# An antibody Fv against a sesame Copia-like domain

The target was the Retrotransposon Copia-like N-terminal domain-containing protein from Sesamum, possibly just one domain of it.

Target sequence: MVMVSALLTGNNYLAWSRAVKCGLTTKMKLDFIDGTAVKPTGNGGDIKRWNRTDYMVTTWILNCMSKELAEAFMYVGSLRDLWLELEAQFRRAILPPSINYSMRLDK

Starting Fv, numbered sequentially along each chain: VH: QVQLQETGGGLVQPGGSMKISCVTSGFTFSDYEMSWVRQSPGKGLEWVAEIAIPSDGGTTYYAPSVKGRFTVSRDDSQNMVYLQMNNLRAEDTGIYYCAQIRYGYGPGYYWGQGTTVTVSS VL: DIVLTQTPLTLPVSPGQRATISCRASQSLSDDGFNFLNWYQQKPGQPPKLLVHAASRLASGVPARFSGSGSGTDFTLTIHPVEPEDFATYYCQQFFSDVPTFGGGTKLEIK

Modelled complex:
């Protein structure tokens, strides 16, 4: 799957994120990054199915990042949480890549 | 360093009960689903049970071969996961591994060394 | 349950050679181009260790001589070149369904 023409770097977040959102929209998965794909509560297999879909979409996004960045961003609970962390790290497109040492994750 | 240590295995008669435990450290326990996977020489690796994180209601899941006989539980204040095994059968014999799930990586990312359960008369 | 059939059951190879291990699923493990299949390595007296996830993505710290491929019902783990530390049993495992299942294993042996 090719969602972006260039992998995520420190200076292309806005163009990159638009391309990713466009690709997710065509796959009907945008809701996993915008918070509207709410994980089901209670019992049953729906939680496990949701987790599998959430992880599938996560790997699509990791494939749009360099191997170094993808290794720095581990799945920690949901794609929504990962997406928010990417926004926090990269939305200020002027920040140099060296400030990204906060991406060191304990989880 | 992530560590998982199973305890409580041993010899048990068919029809008997046993509770095995897994103590964990080195990670934020409440953030991770946990599983039990068993291994026997004749049947290989078999997923047994799984328990969701507390924020997902701690929902439990079981393999068809153990459903109704086994109960998985967790104590997040003690970083412990448990497996209560009732009405044990010879085919339940094996090494029981406790594992941390990182979803998308299958039923176990970090595994303990296992505890052996032998069901024999 | 989804049945995973591994071939061969035992694979004798010499260090330096290529090892190819097959896993065939009783139904497709693919959805939207994603493959819900993992590979594990297990050495005697040790628990399984994840090698490959999503059919082709190497787990952290796994050497590049390992590679995974395939889709649908047919998947392959390749080791080239085989090193002495690679002699172990390899298992495929699916998480397409709510009941994860494992293949029967392939024992990689020194020839």
């Amino acid at each position: 799957m090719v969602m972006v023409s260039a992998l995520l770097t420190g200076n292309n977040y806005l163009a990159w994120s638009r391309a990713v959102k466009c690709g997710l929209t065509t796959k009907m998965k945008l809701d996993f990054i915008d918070g509207t794909a709410v994980k089901p509560t209670g019992n049953g297999g729906d939680i496990k199915r949701w987790n599998r879909t959430d992880y599938m979409v996560t790997t699509w996004i990791l494939n749009c990042m360099s191997k170094e960045l993808a290794e720095a961003f581990m799945y920690v609970g949901s794609l929504r949480d990962l997406w928010l962390e990417l926004e926090a790290q990269f939305r200020r497109a002027i920040l140099p890549p060296s400030i990204n040492y906060s991406m060191r994750l304990d989880k | 360093q992530v560590q998982l240590q199973e305890t409580g295995g041993g010899l048990v008669q068919p029809g008997g009960s046993m509770k095995i435990s897994c103590v964990t450290s080195g990670f934020t326990f409440s953030d991770y689903e946990m599983s039990w996977v068993r291994q026997s020489p004749g049947k290989g690796l078999e997923w047994v049970a799984e328990i969701a994180i507390p924020s997902d209601g701690g929902t439990t899941y079981y393999a068809p071969s153990v459903k109704g006989r086994f109960t998985v539980s967790r104590d997040d204040s003690q970083n412990m996961v448990y497996l209560q095994m009732n009405n044990l059968r010879a085919e339940d014999t094996g090494i029981y591994y406790c594992a941390q799930i990182r979803y998308g990586y299958g039923p176990g990312y970090y595994w303990g060394q296992g505890t052996t359960v032998t069901v024999s008369s | 349950d989804i049945v995973l059939t591994q071939t061969p059951l035992t694979l004798p190879v010499s260090p330096g050679q290529r090892a190819t291990i097959s896993c065939r699923a009783s139904q497709s493990l693919s959805d939207d181009g994603f493959n819900f299949l993992n590979w594990y390595q297990q050495k005697p007296g040790q628990p399984p260790k994840l090698l490959v996830h999503a059919a082709s993505r190497l787990a952290s710290g796994v050497p590049a001589r390992f590679s995974g491929s395939g889709s649908g019902t047919d998947f392959t783990l390749t080791i080239h070149p085989v090193e002495p530390e690679d002699f172990a049993t390899y298992y495929c495992q699916q998480f397409f369904s709510d009941v994860p299942t494992f293949g029967g294993g392939t024992k990689l042996e020194i020839k």

All structures and binding effects described here were predicted by computation, not measured.

## The basic patch at target K39, K48 and R52

The first mutant, light S97L + D98L, ranked lower than the starting Fv, which remained the working design. In CDR-L3, light S97 had only grazed target R52, but light D98 had formed a salt bridge with it and a backbone hydrogen bond to target K48. The mutant could not be placed reliably, so its contacts were unknown. Leucine cannot pair with arginine's charge, a plausible cause of the decline.

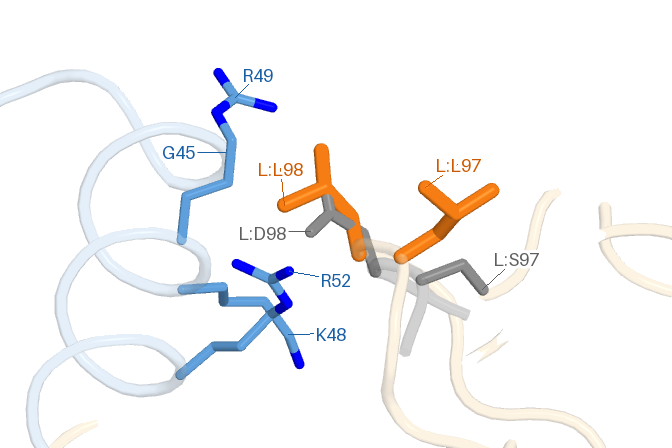
Light S97L and D98L near target K48 and R52, with old side chains in gray, new ones in orange and target residues in blue. In every panel, a dashed line is a polar contact in that particular model; the description keeps to bonds found in a majority of the models.

Heavy D56E + light F36G scored far below the working design. Heavy D56, in CDR-H2, had made a salt bridge with target K39, and light F36, in CDR-L1, had lain against target R52. Glutamate keeps the charge but reaches further, while glycine removes the ring altogether. Either might have mattered, and no dependable pose emerged to distinguish them.

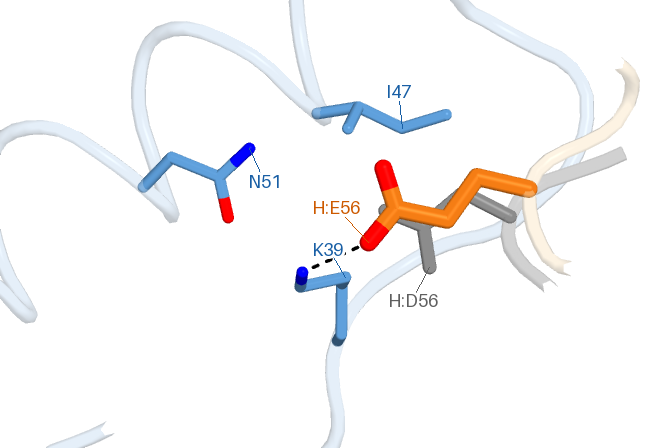
Heavy D56E beside target K39, I47 and N51.

With heavy Y103L + light F36L + light F96L, the modelled interaction became much weaker. Heavy Y103, in CDR-H3, had rested on target Y55, and the backbone of light F96 had hydrogen-bonded to target R52, next to light F36. The new binding geometry was uncertain. Leucine is hydrophobic but lacks the flat face that suits tyrosine and arginine partners, which may have contributed.

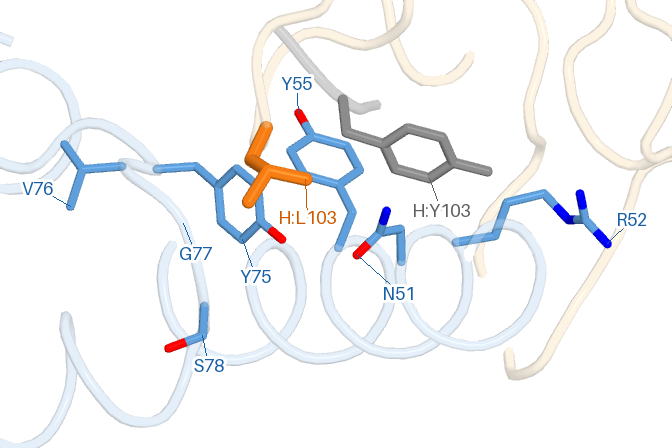
Heavy Y103L, overlaid on the earlier pose, near target N51, R52 and Y55.

Heavy D56L + light H53F + light F96E also underperformed badly in silico and yielded no trustworthy pose. It removed the acid facing target K39 and replaced a framework histidine that had hydrogen-bonded to target Y55 with a ring unable to do so. It also introduced a charge at the residue whose backbone had held target R52. The individual costs could not be separated.

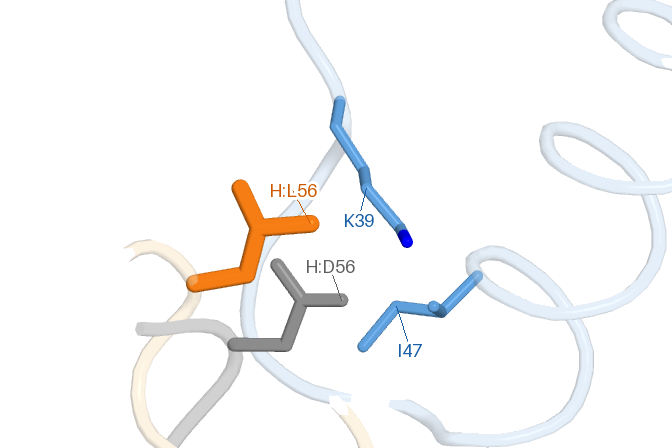
Heavy D56L beside target K39 and I47.

## Around target R52 and Y55

Heavy D31S + light F36Y ranked about level with the working design and was not retained. In CDR-H1, serine gave up the salt bridge from heavy D31 to target K107, suggesting that this pair was dispensable. Light Y36 lay against target R52 as phenylalanine had, consistent with a site that accepts either ring. Elsewhere, light R57 gained contact with target L62, and light F96 lost its hydrogen bond to target R52.

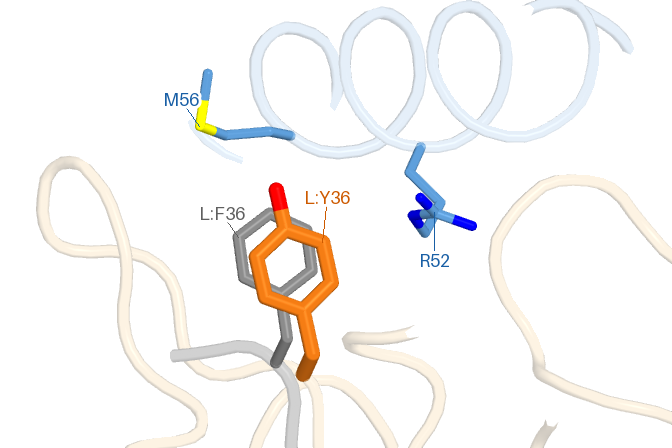
Light F36Y with target R52 and M56.

The ranking likewise hardly moved for heavy Y103V + light D31E + light S97R, leaving the working design unchanged. Heavy V103 touched target N51 instead of Y55. Light D31 had only brushed target M56, whereas the longer glutamate formed a salt bridge with target R52. Light R97 found no lasting partner. The pose shifted, adding contacts with target L62 and M74 but losing others, including the hydrogen bond from light D98 to target K48. Gains and losses apparently balanced.

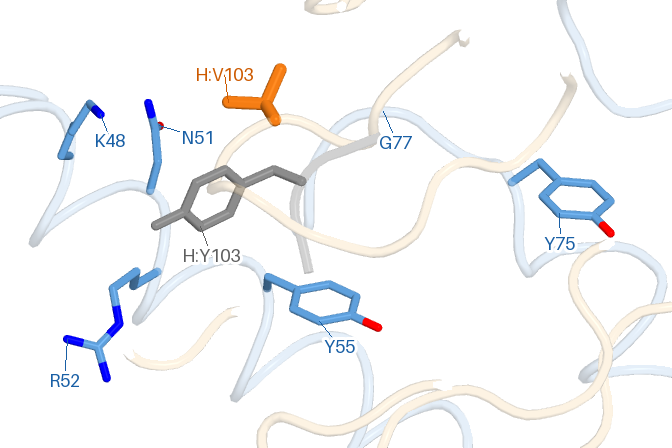
Heavy Y103V among target N51, R52 and Y55.

Heavy D31L + heavy D56R + light D98P was expected to be a much weaker binder. The original aspartates had paired with target K107, K39 and R52, respectively. No reliable complex was obtained, but arginine facing a lysine would invite repulsion, and proline could have distorted the CDR-L3 backbone that had bonded to target K48.

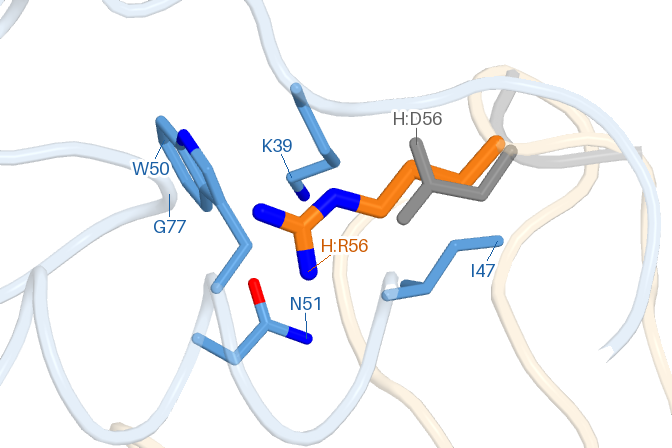
Heavy D56R, superimposed on the earlier pose, near target K39, I47 and N51.

## Target D54, its neighboring loop and the helix beyond

Heavy G104R + light R57N + light F96L outperformed the working design in silico and replaced it. Heavy G104, in CDR-H3, had scarcely reached target Y55. Arginine formed a salt bridge with target D54, hydrogen-bonded to target T58 and the backbone of V76, G77 and S78, and lay against T58 and S78. Its long side chain and multiple donors suit an acid bordered by exposed backbone, making it the likeliest contributor, although it was not tested alone.

Light N57, in CDR-L2, preserved the hydrogen bond to target N63, and light L96 kept the backbone bond to target R52. Light D32 also gained a salt bridge with target K29, and light F34 reached target W60.

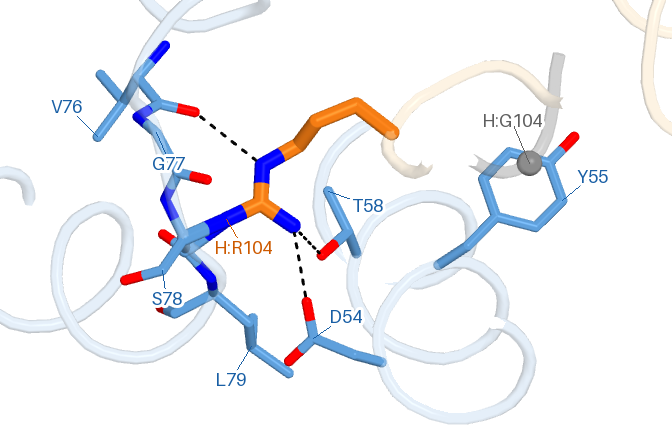
Heavy G104R near target D54, T58 and V76 to S78, with the old binder laid onto the new pose.

Heavy Y32Q + heavy D56G + light F34Y ranked far below this new working design, with no well-defined pose. Heavy Y32 had no consistent target contact. Heavy D56, however, had paired with target K39 and touched I47, and glycine offers no side chain for either role. Light F34, in CDR-L1, had nestled among target Y55, M56, T59 and W60, where an added hydroxyl might fit poorly.

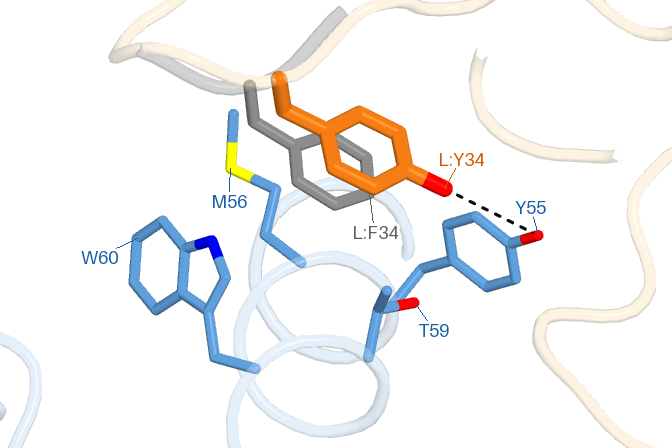
Light F34Y with target Y55, M56, T59 and W60.

For heavy R102G + light F34Y + light F95E, the modelled interaction got weaker. Glycine lost the contact that heavy R102 had made with target Y75. Light Y34 stayed against target Y55, M56 and T59 but no longer met W60. Light E95 left target Y55 and merely skimmed R52, forming no salt bridge. Contacts with target N63, M74 and S78 also lapsed, so the cost may have been spread across the interface.

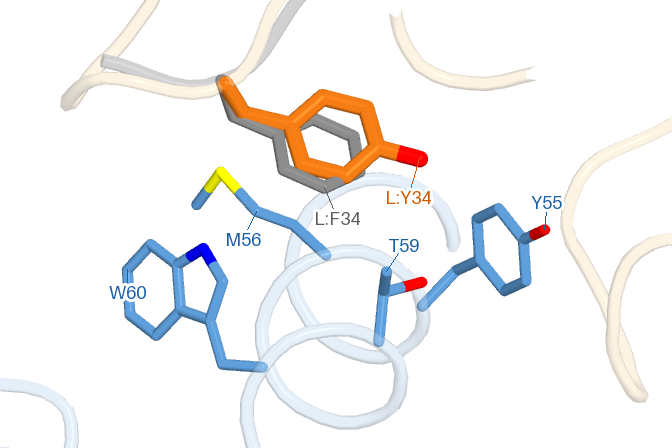
Light F34Y beside target Y55, M56, T59 and W60.

## Polar contacts across both chains

Heavy E33N + heavy D56I + light D98Q scored far below the working design. Heavy E33, in CDR-H1, had hydrogen-bonded to target N51, while the aspartates had paired with target K39 and R52. The mutant's placement was unresolved. Amides can still form hydrogen bonds, but all three replacements removed negative charge, which probably suited this basic surface poorly.

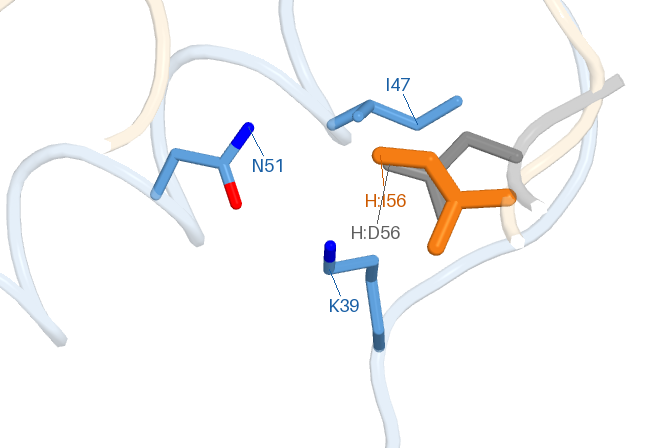
Heavy D56I, overlaid on the earlier pose, with target K39, I47 and N51.

Heavy Y110F + light H53N underperformed in silico. Neither residue at heavy 110, in CDR-H3, engaged the target consistently, and light N53 kept the histidine's hydrogen bond to target Y55. Elsewhere, heavy R104 lost its packing against target S78, and light N57 lost its bond to target N63. The mutated residues' own contacts did not explain the decline.

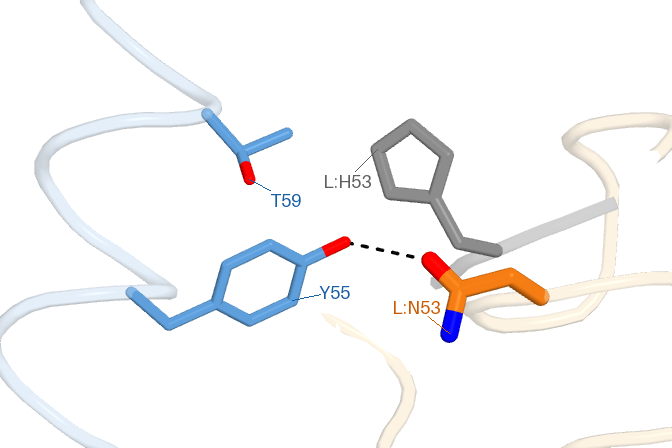
Light H53N next to target Y55 and T59.

A much weaker binder was predicted for heavy E50Q + heavy R104D + light D32E, which could not be positioned with confidence. Glutamine removed the CDR-H2 charge paired with target K48. Aspartate at heavy 104 replaced the partner of target D54 with a like charge, probably an unfavorable exchange. Light E32 kept the charge that had met target K29, but on a longer side chain.

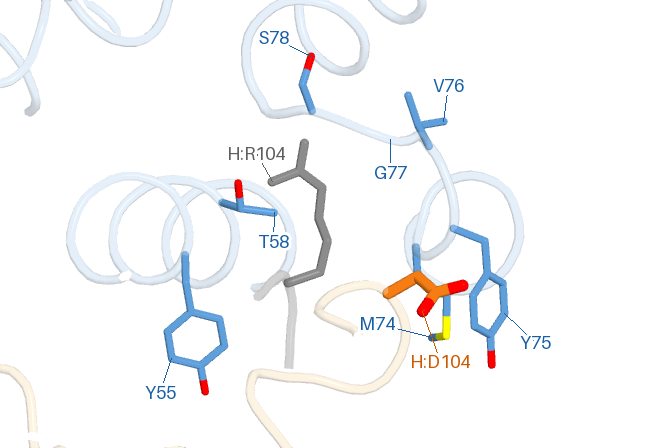
Heavy R104D, superimposed on the earlier pose, near target T58 and V76 to S78.

## CDR-H3 and CDR-L3 around target Y55 and Y75

Heavy G106Q + light F95L ranked higher and became the working design. Heavy G106 had been marginally in touch with target Y55, and glutamine only brushed target M74 and Y75. Light F95 had leaned on target Y55, whereas leucine just grazed R52. These sparse contacts did not account for the gain, although a subtle adjustment of the loops was possible.

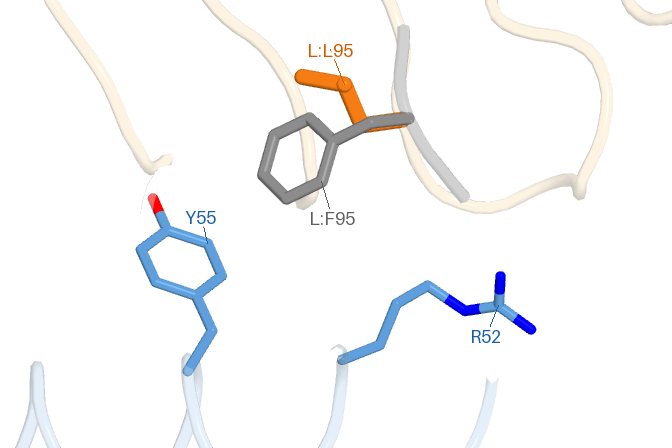
Light F95L with target R52 and Y55.

The modelled interaction weakened sharply with heavy R104K + heavy P107L + light L95F. Heavy R104 had engaged target D54, the G77 backbone and S78, but lysine made only glancing contact with target Y55, Y75 and V76. Heavy L107 lost the proline's contact with target Y75, and heavy Y105 left target M74. The restored light F95 lay against target R52 and Y55, evidently without compensating. Lysine's single amino group and the loss of proline's rigidity could both have loosened CDR-H3.

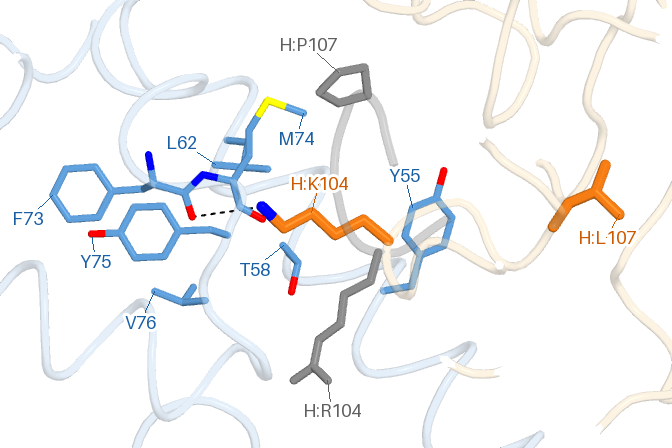
Heavy R104K and P107L near target Y55, M74, Y75 and V76.

## The interface as a whole

The best design carried heavy G104R + G106Q and light R57N + F95L + F96L. It ranked far above the starting Fv, and its interface was predicted with moderate confidence.

Final sequence: VH: QVQLQETGGGLVQPGGSMKISCVTSGFTFSDYEMSWVRQSPGKGLEWVAEIAIPSDGGTTYYAPSVKGRFTVSRDDSQNMVYLQMNNLRAEDTGIYYCAQIRYRYQPGYYWGQGTTVTVSS VL: DIVLTQTPLTLPVSPGQRATISCRASQSLSDDGFNFLNWYQQKPGQPPKLLVHAASNLASGVPARFSGSGSGTDFTLTIHPVEPEDFATYYCQQLLSDVPTFGGGTKLEIK

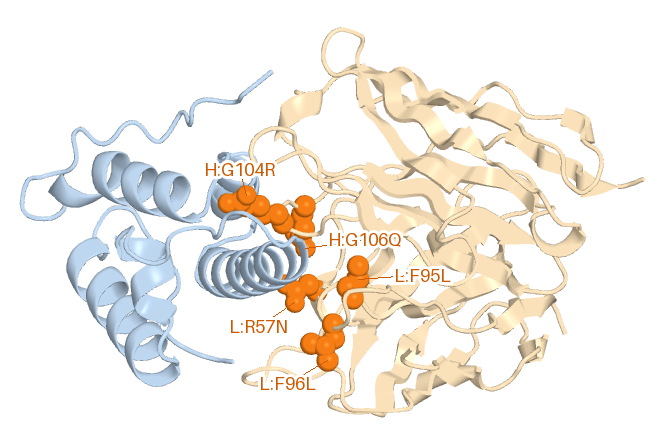
The final complex, with the target in pale blue, the binder in pale orange and side chains that differ from the start as orange spheres.

The predictions favored acids facing the target's basic residues: heavy D56 at K39, heavy E50 at K48, light D98 at R52 and light D32 at K29. Opposite target D54 and the G77 backbone, they favored arginine at heavy 104. Every mutant that altered heavy D56, heavy R104 or light D98 ranked lower, though each also carried other mutations.

Between these charges, the models favored rings: light F34 against target Y55, M56, T59 and W60, phenylalanine or tyrosine at light 36 against target R52, and heavy Y105 and P107 against target Y75. Heavy Y103 rested on target Y55, although valine was tolerated in a shifted pose. Leucine sufficed at light 95 and 96, while heavy E33, light H53 and light N57 supplied hydrogen bonds to target N51, Y55 and N63, respectively.

The predictions argued against neutralizing or reversing the paired charges, removing the ring at light 36, or adding a hydroxyl at light 34. Even charge-preserving swaps, such as heavy D56E and R104K, appeared only in much weaker predicted binders, suggesting that this target selects for reach and shape as well as charge.